Amino acid replacements in a minibinder against a Streptomyces recombinase

Target, a Streptomyces recombinase (possibly a single domain): MLQVNPKMLPRLAEVEKNLALRRERAEEKQWLGEIEGIDMTLTFVRTKQADSARPACSHPPGWPVGD

Starting binder, 80 residues: SVYERAFLRILERALAKHSPHEMDRVVNSVIRIASSSPAKIPGALRAIIKVLPKAHQLEIGIILTEGYVRLLEKLDEYRS

This is the structural model for those sequences.
């Protein structure tokens, strides 16, 4: 709904990159609780990245909601 | 839990003031609280974000997530 601040997109990408690196290390160390926490956080970040990639102005009115 | 309630109170104060200084305090408080139970941080963050006004959810969500990454970095250094 709200326009995303352009500076937030790079911050989201930086956070995702760091989380992915930390997830690989947690897998190597088998820190299962940390993996779970990282996965939940990655889901949040990736959802916001997808929201930020879809400007409201780009969607024509009347498009059907589909899968 | 007691940690989640303390965090929610700090976050509510920060939002009521709309102050960058209070946002930094929220991040630092999340890091301190989460040091005792890191696995519970993502669930707590999502619960807190859901009660926020939607206008603030993206920016605060990013700040909290960045704090979580910094916490993980510190834990990794401490554990090594």
């Amino acid at each position: 709904m709200l326009q995303v601040n352009p500076k937030m997109l790079p911050r989201l990408a930086e956070v995702e990159k760091n989380l992915a690196l930390r997830r690989e290390r947690a897998e190597e160390k088998q820190w299962l609780g940390e993996i779970e926490g990282i996965d939940m956080t990655l889901t949040f970040v990736r959802t916001k990245q997808a929201d930020s990639a879809r400007p409201a102005c780009s969607h024509p009115p009347g498009w059907p909601v589909g899968d | 839990s007691v940690y989640e309630r303390a965090f929610l109170r700090i976050l509510e104060r920060a939002l009521a003031k709309h102050s960058p200084h209070e946002m930094d305090r929220v991040v630092n408080s999340v890091i301190r609280i989460a040091s005792s139970s890191p696995a519970k941080i993502p669930g707590a963050l999502r619960a807190i974000i859901k009660v926020l006004p939607k206008a603030h959810q993206l920016e605060i969500g990013i700040i909290l997530t960045e704090g979580y990454v910094r916490l993980l970095e510190k834990l990794d250094e401490y554990r090594s």

All complexes described here were modeled, and all binding outcomes are predictions from those models rather than measurements.

Variant 1. E59L and R79G were made in helix 4 of the starting binder, which had no reliable placement on the target and thus no assignable contacts. The predicted effect was unfavorable for binding. The variant could not be placed reliably either, so contacts offered no explanation, and the starting design was retained.

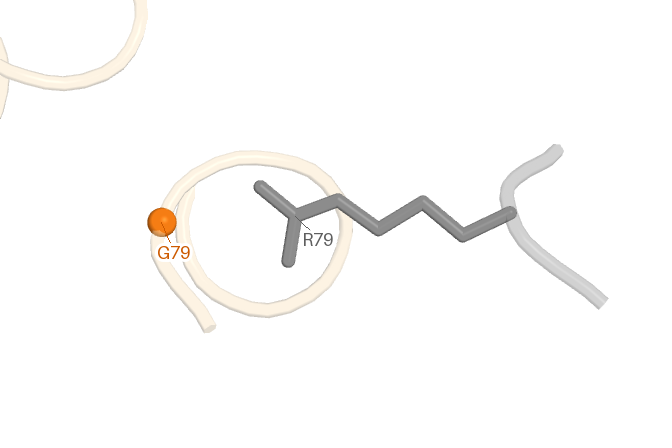
R79G, with the old binder overlaid on the new pose and no target residue near enough to draw; close-ups show old side chains in gray, new ones in orange and target residues in blue. Throughout, dashed lines are the polar contacts of just the one model drawn; the description keeps to bonds found in a majority of the models.

Variant 2. K54Q exchanged a positive side chain for a neutral amide in helix 3 of the still unplaced starting binder. The replacement pushed predicted binding upward. The binder now adopted a defined pose, with Gln54 against target Met1, although this lone contact hardly explained the change. The variant became the best design so far.

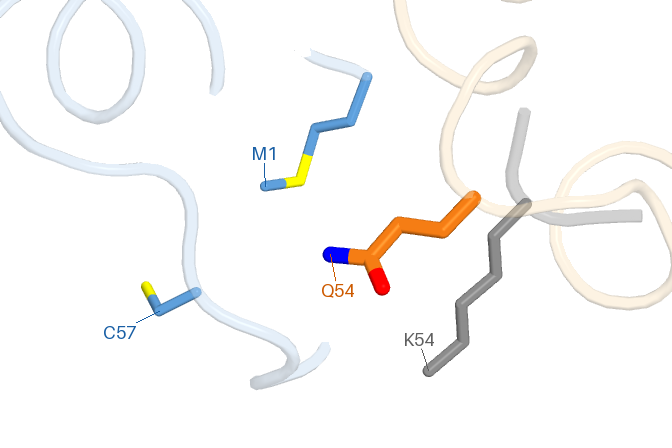
K54Q, shown with target Met1 and Cys57.

Variant 3. G61T and Y68E both lay in helix 4, where binder Gly61 grazed target Phe44 and binder Tyr68 rested against target Leu19, Gly37 and Thr41. The predicted outcome was a large loss of affinity, and the pair was discarded. The pose became uncertain. Replacing an aromatic ring with a carboxylate against a largely nonpolar surface was a plausible cause, but Thr61 may also have contributed.

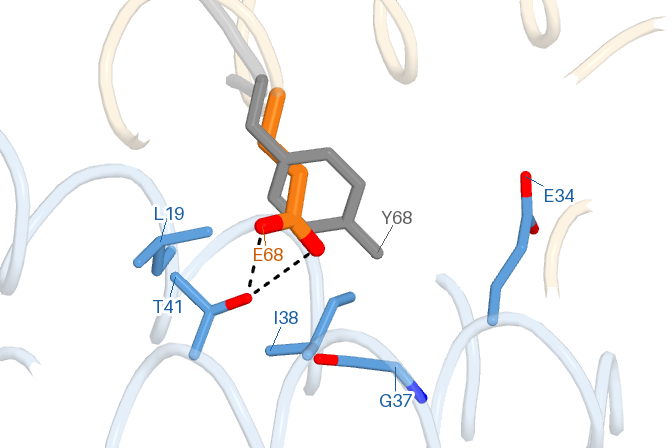
Y68E, shown with target Leu19, Glu34, Gly37, Ile38 and Thr41.

Variant 4. L75A shortened a helix 4 side chain that made only marginal contact with target Glu34. Swapping in alanine was predicted to leave a weaker binder, and leucine was kept. The model no longer settled on a pose. So slight a contact did not account for this; the leucine may also have supported the binder's own fold.

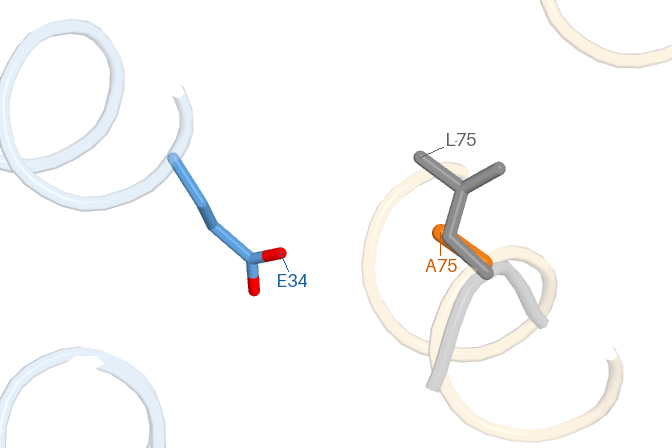
L75A, shown with target Glu34.

Variant 5. V69D altered a helix 4 residue that lay against target Asn18 and Leu19. Predicted binding worsened sharply, and the replacement was rejected. No dependable pose remained. Aspartate probably suited the site poorly because its charge would be partly stripped of water beside a leucine, and it is also a weak helix former.

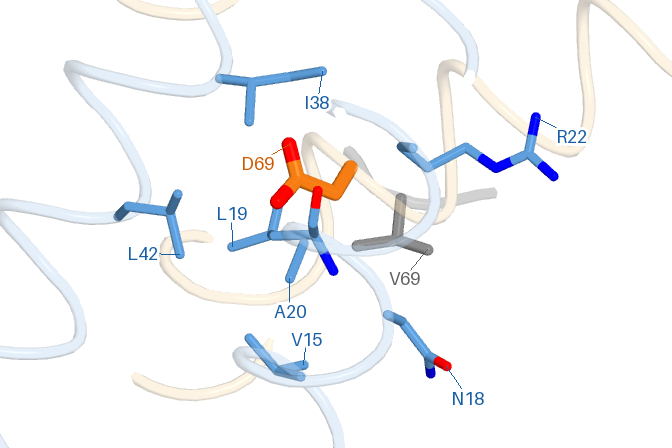
V69D, overlaid on the earlier design's pose, with target Val15, Asn18, Leu19, Ala20, Arg22, Ile38 and Leu42.

Variant 6. V69I and R79K were combined in helix 4. Binder Val69 touched target Asn18 and Leu19, while binder Arg79 lay against target Trp31 and formed a salt bridge with target Glu34. The predicted effect was strongly favorable, and this became the best design so far. Ile69 kept both contacts and also reached target Val15, while Lys79 preserved the interactions of the arginine. Helix 3 shifted: binder Ile49 moved from target Phe44 to Met40, binder Leu52 met target Thr41 and Phe44, and binder Ala39 and Pro42 left the target. The extra carbon of isoleucine may have filled the nonpolar site better, but neither replacement was tested alone.

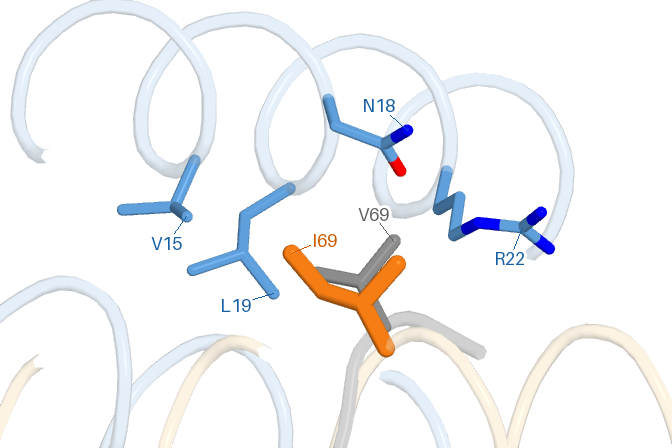
V69I, shown with target Val15, Asn18, Leu19 and Arg22.

Variant 7. A55V and L58M lay in the loop before helix 4 and in that helix, respectively. Binder Ala55 brushed target Phe44 and Lys48, and binder Leu58 sat against target Met8, Leu12 and Lys48. Together the replacements pushed predicted binding downward, and neither was kept. Val55 made firmer contact with target Phe44, and binder Thr65 gained target Val45, but Met58 only skimmed target Met8, Lys48 and Ser52. Looser packing by the flexible methionine may have outweighed these gains.

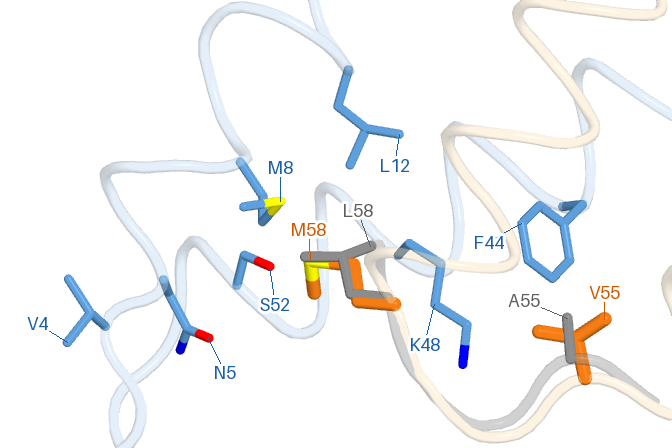
L58M and A55V, shown with target Val4, Asn5, Met8, Leu12, Phe44, Lys48 and Ser52.

Variant 8. I62F and K79H changed two separate parts of helix 4. Binder Ile62 contacted target Met8, Arg11 and Leu12, and binder Lys79 engaged target Trp31 and Glu34. A large loss of affinity was predicted, and the variant was set aside. Phe62 touched target Val15 instead of Leu12, and the salt bridge between binder Glu59 and target Arg11 disappeared. His79 stayed against target Trp31 but lost the bridge to Glu34, as expected of a shorter, mostly uncharged side chain. An oversized ring at position 62, the missing charge at 79, or both could have been responsible.

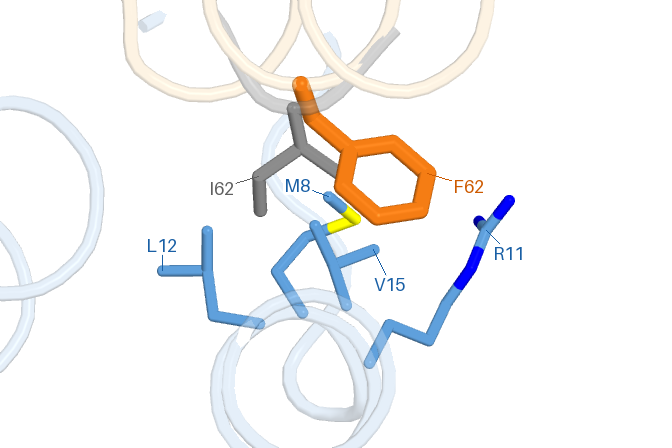
I62F, shown with target Met8, Arg11, Leu12 and Val15.

Variant 9. D76P and K79S lay near the end of helix 4. Binder Asp76 formed a salt bridge with target Arg22 and touched Trp31, though it sat near the like charge of target Glu34, the partner of binder Lys79. Swapping in the pair gave a much weaker predicted binder, which was not pursued. Neither new residue held a steady target contact. Two salt bridges were gone, and proline probably distorted the helix. New contacts from binder Tyr68 to target Leu19 and Ile38, and from binder Glu77 to target Trp31, evidently did not compensate.

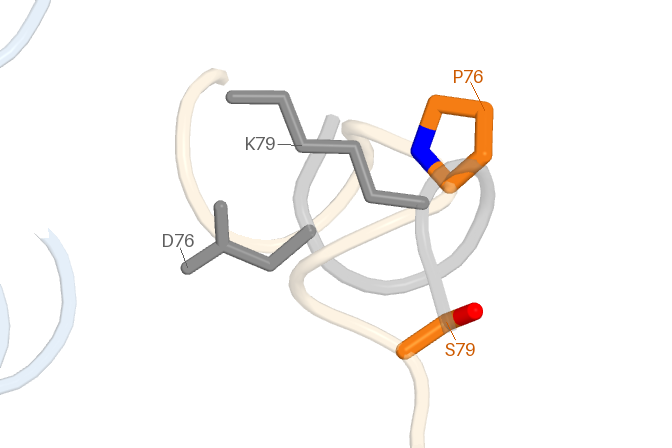
D76P and K79S, with the old binder overlaid on the new pose and no target residue near enough to draw.

Variant 10. E66D and E73Q were conservative replacements in helix 4. Binder Glu66 formed a salt bridge with target Arg11 and touched Val15, and binder Glu73 lay along target Arg22. Predicted binding worsened greatly, so both glutamates were retained. Asp66 made no persistent target contact, whereas Gln73 remained against target Arg22. Binder Leu72 lost that arginine, while binder Thr65 and Tyr68 gained target Leu19 and Ile38, respectively. Aspartate, one methylene shorter, probably could not reach target Arg11, although its effect was not isolated.

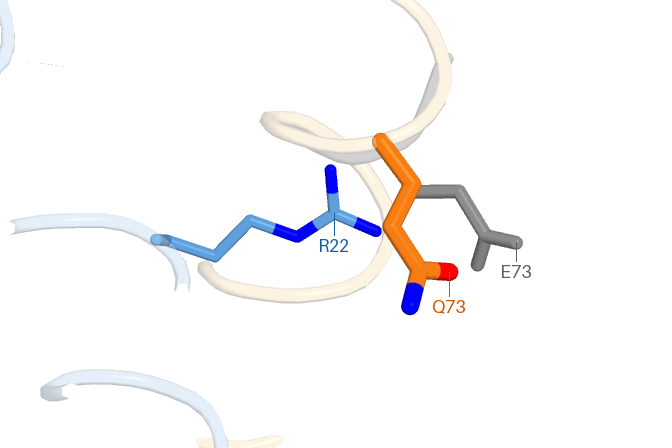
E73Q, shown with target Arg22.

Variant 11. H56E changed a binder loop residue that only lightly touched target Lys48. The predicted effect was strongly unfavorable, and histidine was kept. Despite its opposite charge, Glu56 formed no lasting contact with that lysine or any other target residue. Helix 3 partly returned to its earlier arrangement: binder Leu52 lost target Thr41 and Phe44, binder Ile49 moved from target Met40 to Phe44, and binder Pro42 met target Gly37 and Met40. The loop may therefore have mattered through its positioning of helix 3.

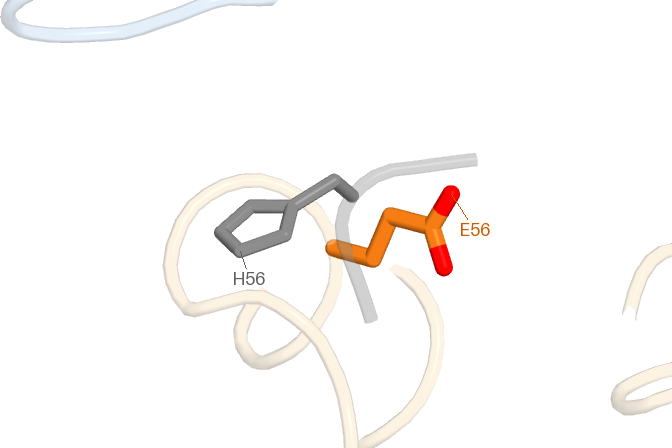
H56E, with the old binder overlaid on the new pose and no target residue near enough to draw.

Variant 12. P42E and G61F were made in helices 3 and 4, respectively. Binder Pro42 had no steady target contact, and binder Gly61 just reached target Phe44. The pair pushed predicted binding upward and gave the new best design so far. Glu42 remained off the interface, but Phe61 nestled among target Leu12, Phe44, Val45 and Lys48. Binder Pro53 gained target Phe44, binder Tyr68 gained target Leu19, and the backbone of binder Ala55 hydrogen-bonded to target Lys48. Binder Leu52 and Thr65 lost target Thr41, and binder Leu58 lost target Lys48. The ring probably filled nonpolar space that glycine had left empty, though a contribution from Glu42 could not be excluded.

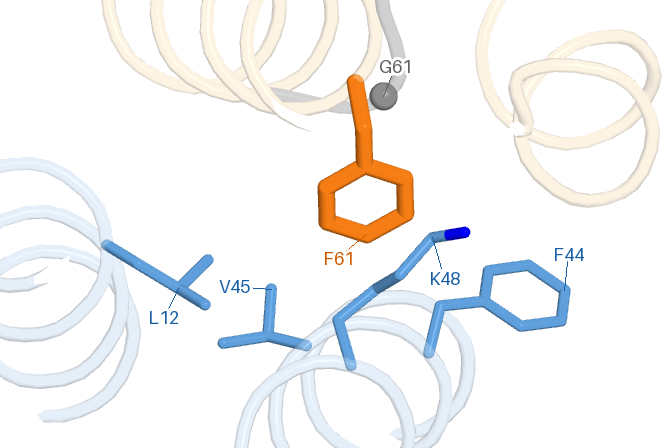
G61F, shown with target Leu12, Phe44, Val45 and Lys48.

Variant 13. I62V removed one carbon from the helix 4 side chain that contacted target Met8, Arg11 and Leu12. The predicted outcome was essentially no change in affinity, and Ile62 was retained. Val62 kept target Arg11 and Leu12 but lost Met8. Binder Glu59 lost its bridge to target Arg11, and binder Thr65 and Glu66 left target Val15, while binder Leu58 and Thr65 gained target Lys48 and Val45, respectively. Valine, also branched and nonpolar, apparently preserved enough of the packing.

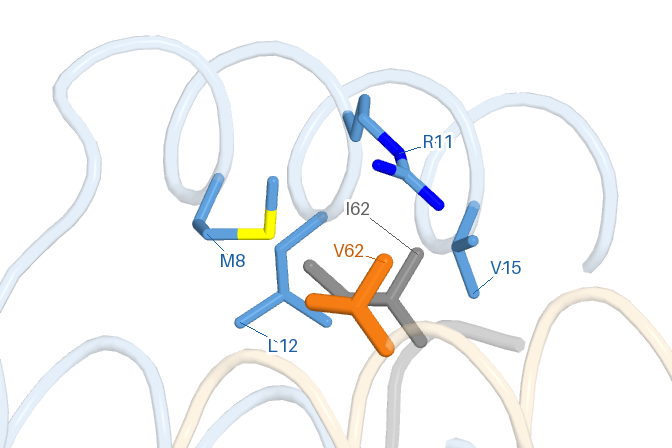
I62V, shown with target Met8, Arg11, Leu12 and Val15.

Variant 14. E66F and I69R lay one turn apart in helix 4. Binder Glu66 paired with target Arg11 and touched Val15, and binder Ile69 covered target Val15, Asn18 and Leu19. Swapping in both was predicted to leave a far weaker binder, and they were discarded. The complex could no longer be modeled with confidence. Phenylalanine could not form the salt bridge, and arginine brought a charge to a largely nonpolar site, as aspartate had in variant 5; either might have sufficed.

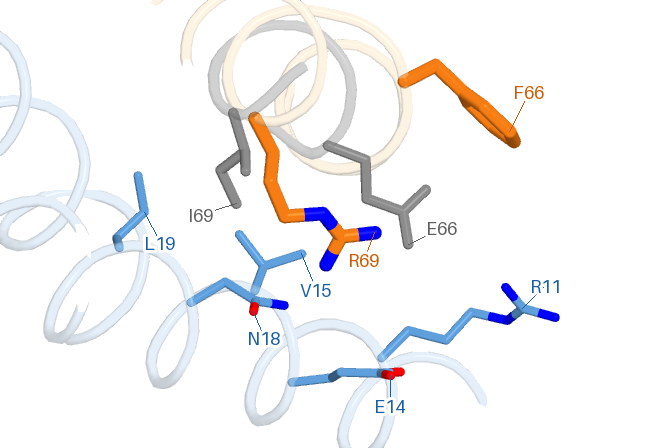
I69R and E66F, shown with target Arg11, Glu14, Val15, Asn18 and Leu19.

Variant 15. I49V and I62V trimmed two binder isoleucines: Ile49 in helix 3, against target Gly37 and Met40, and Ile62, against target Met8, Arg11 and Leu12. Predicted binding held about level, and the best design so far was unchanged. Val49 kept only target Met40, whereas Val62 retained all three neighbors. As in variant 13, binder Leu58 gained target Lys48, binder Glu59 lost its salt bridge and binder Glu66 left target Val15. Both sites seemed to tolerate a slightly smaller nonpolar residue.

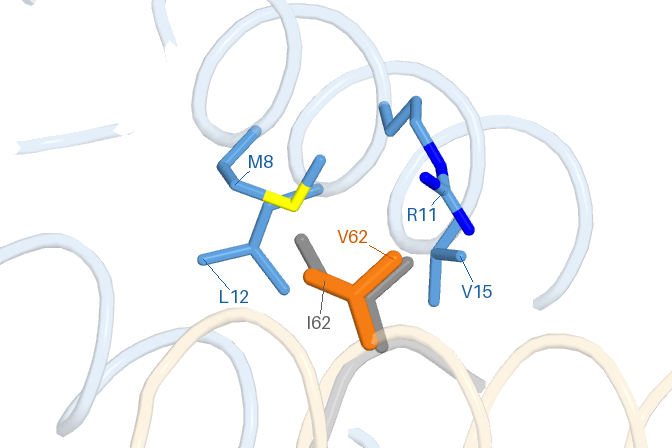
I62V, shown with target Met8, Arg11, Leu12 and Val15.

Variant 16. I62V was paired with E73K in helix 4. Binder Ile62 touched target Met8, Arg11 and Leu12, and binder Glu73 lay along target Arg22. The predicted effect was roughly neutral, and neither replacement was adopted. Val62 lost target Met8, and the peripheral shifts of variant 15 recurred. Lys73 stayed against target Arg22 despite the reversed charge, suggesting that this contact relied on the side chain's aliphatic portion. That tolerance also pointed to E66D as the likelier cause of the decline in variant 10.

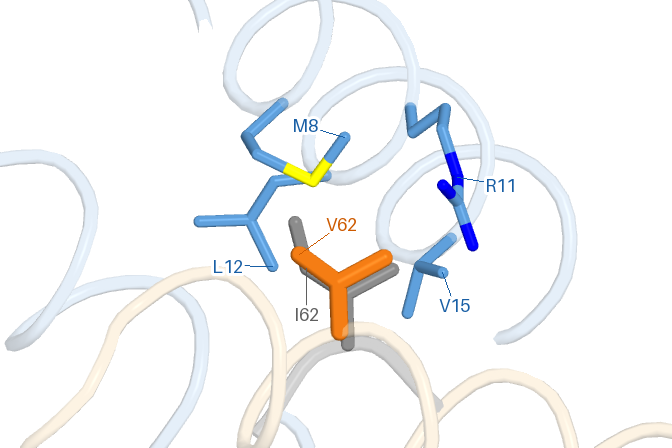
I62V, shown with target Met8, Arg11, Leu12 and Val15.

The best design overall was variant 12, which carried P42E, K54Q, G61F, V69I and R79K. It had a confidently modeled interface and was predicted to bind far better than the starting design.

Final binder: SVYERAFLRILERALAKHSPHEMDRVVNSVIRIASSSPAKIEGALRAIIKVLPQAHQLEIFIILTEGYIRLLEKLDEYKS

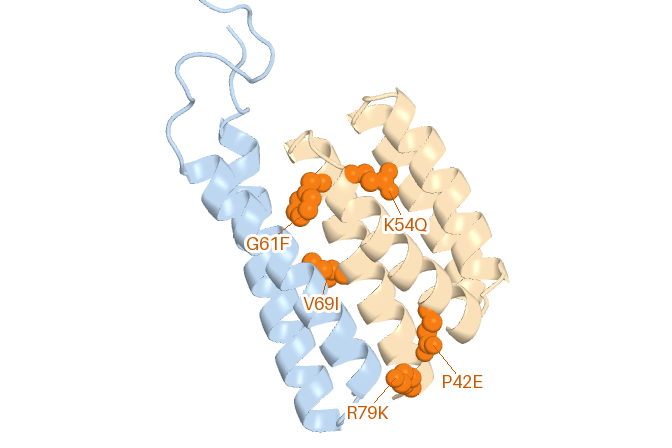
The final complex, with the target in pale blue, the binder in pale orange and side chains that differ from the start as orange spheres.

The predictions favored an interface carried mainly by binder helix 4, with a nonpolar center. Preferred binder residues were Leu58 against target Met8; an aromatic ring at 61 among target Leu12, Phe44, Val45 and Lys48; isoleucine or valine at 62; Tyr68 against target Leu19 and Thr41, hydrogen-bonded to the Gly37 backbone; and Ile69 over target Val15, Asn18 and Leu19. Binder Ile49, Leu52 and Pro53 extended this surface to target Met40 and Phe44, and Leu75 and His56 were worth keeping despite their slight contacts.

Around this center, the models favored complementary charges: binder Glu66 for target Arg11, binder Asp76 for target Arg22 and Arg25, and binder Lys79 for target Glu34, with the last two binder residues also against target Trp31. The Glu59 salt bridge and the charge at binder position 73 appeared dispensable. The predictions argued against a charge at binder position 69, glutamate at 56 and alanine at 75. Less certainly, because these were tested only in pairs, they disfavored methionine at 58, phenylalanine at 62, a shortened or nonpolar residue at 66, a charge at 68, proline at 76 and loss of the positive charge at 79.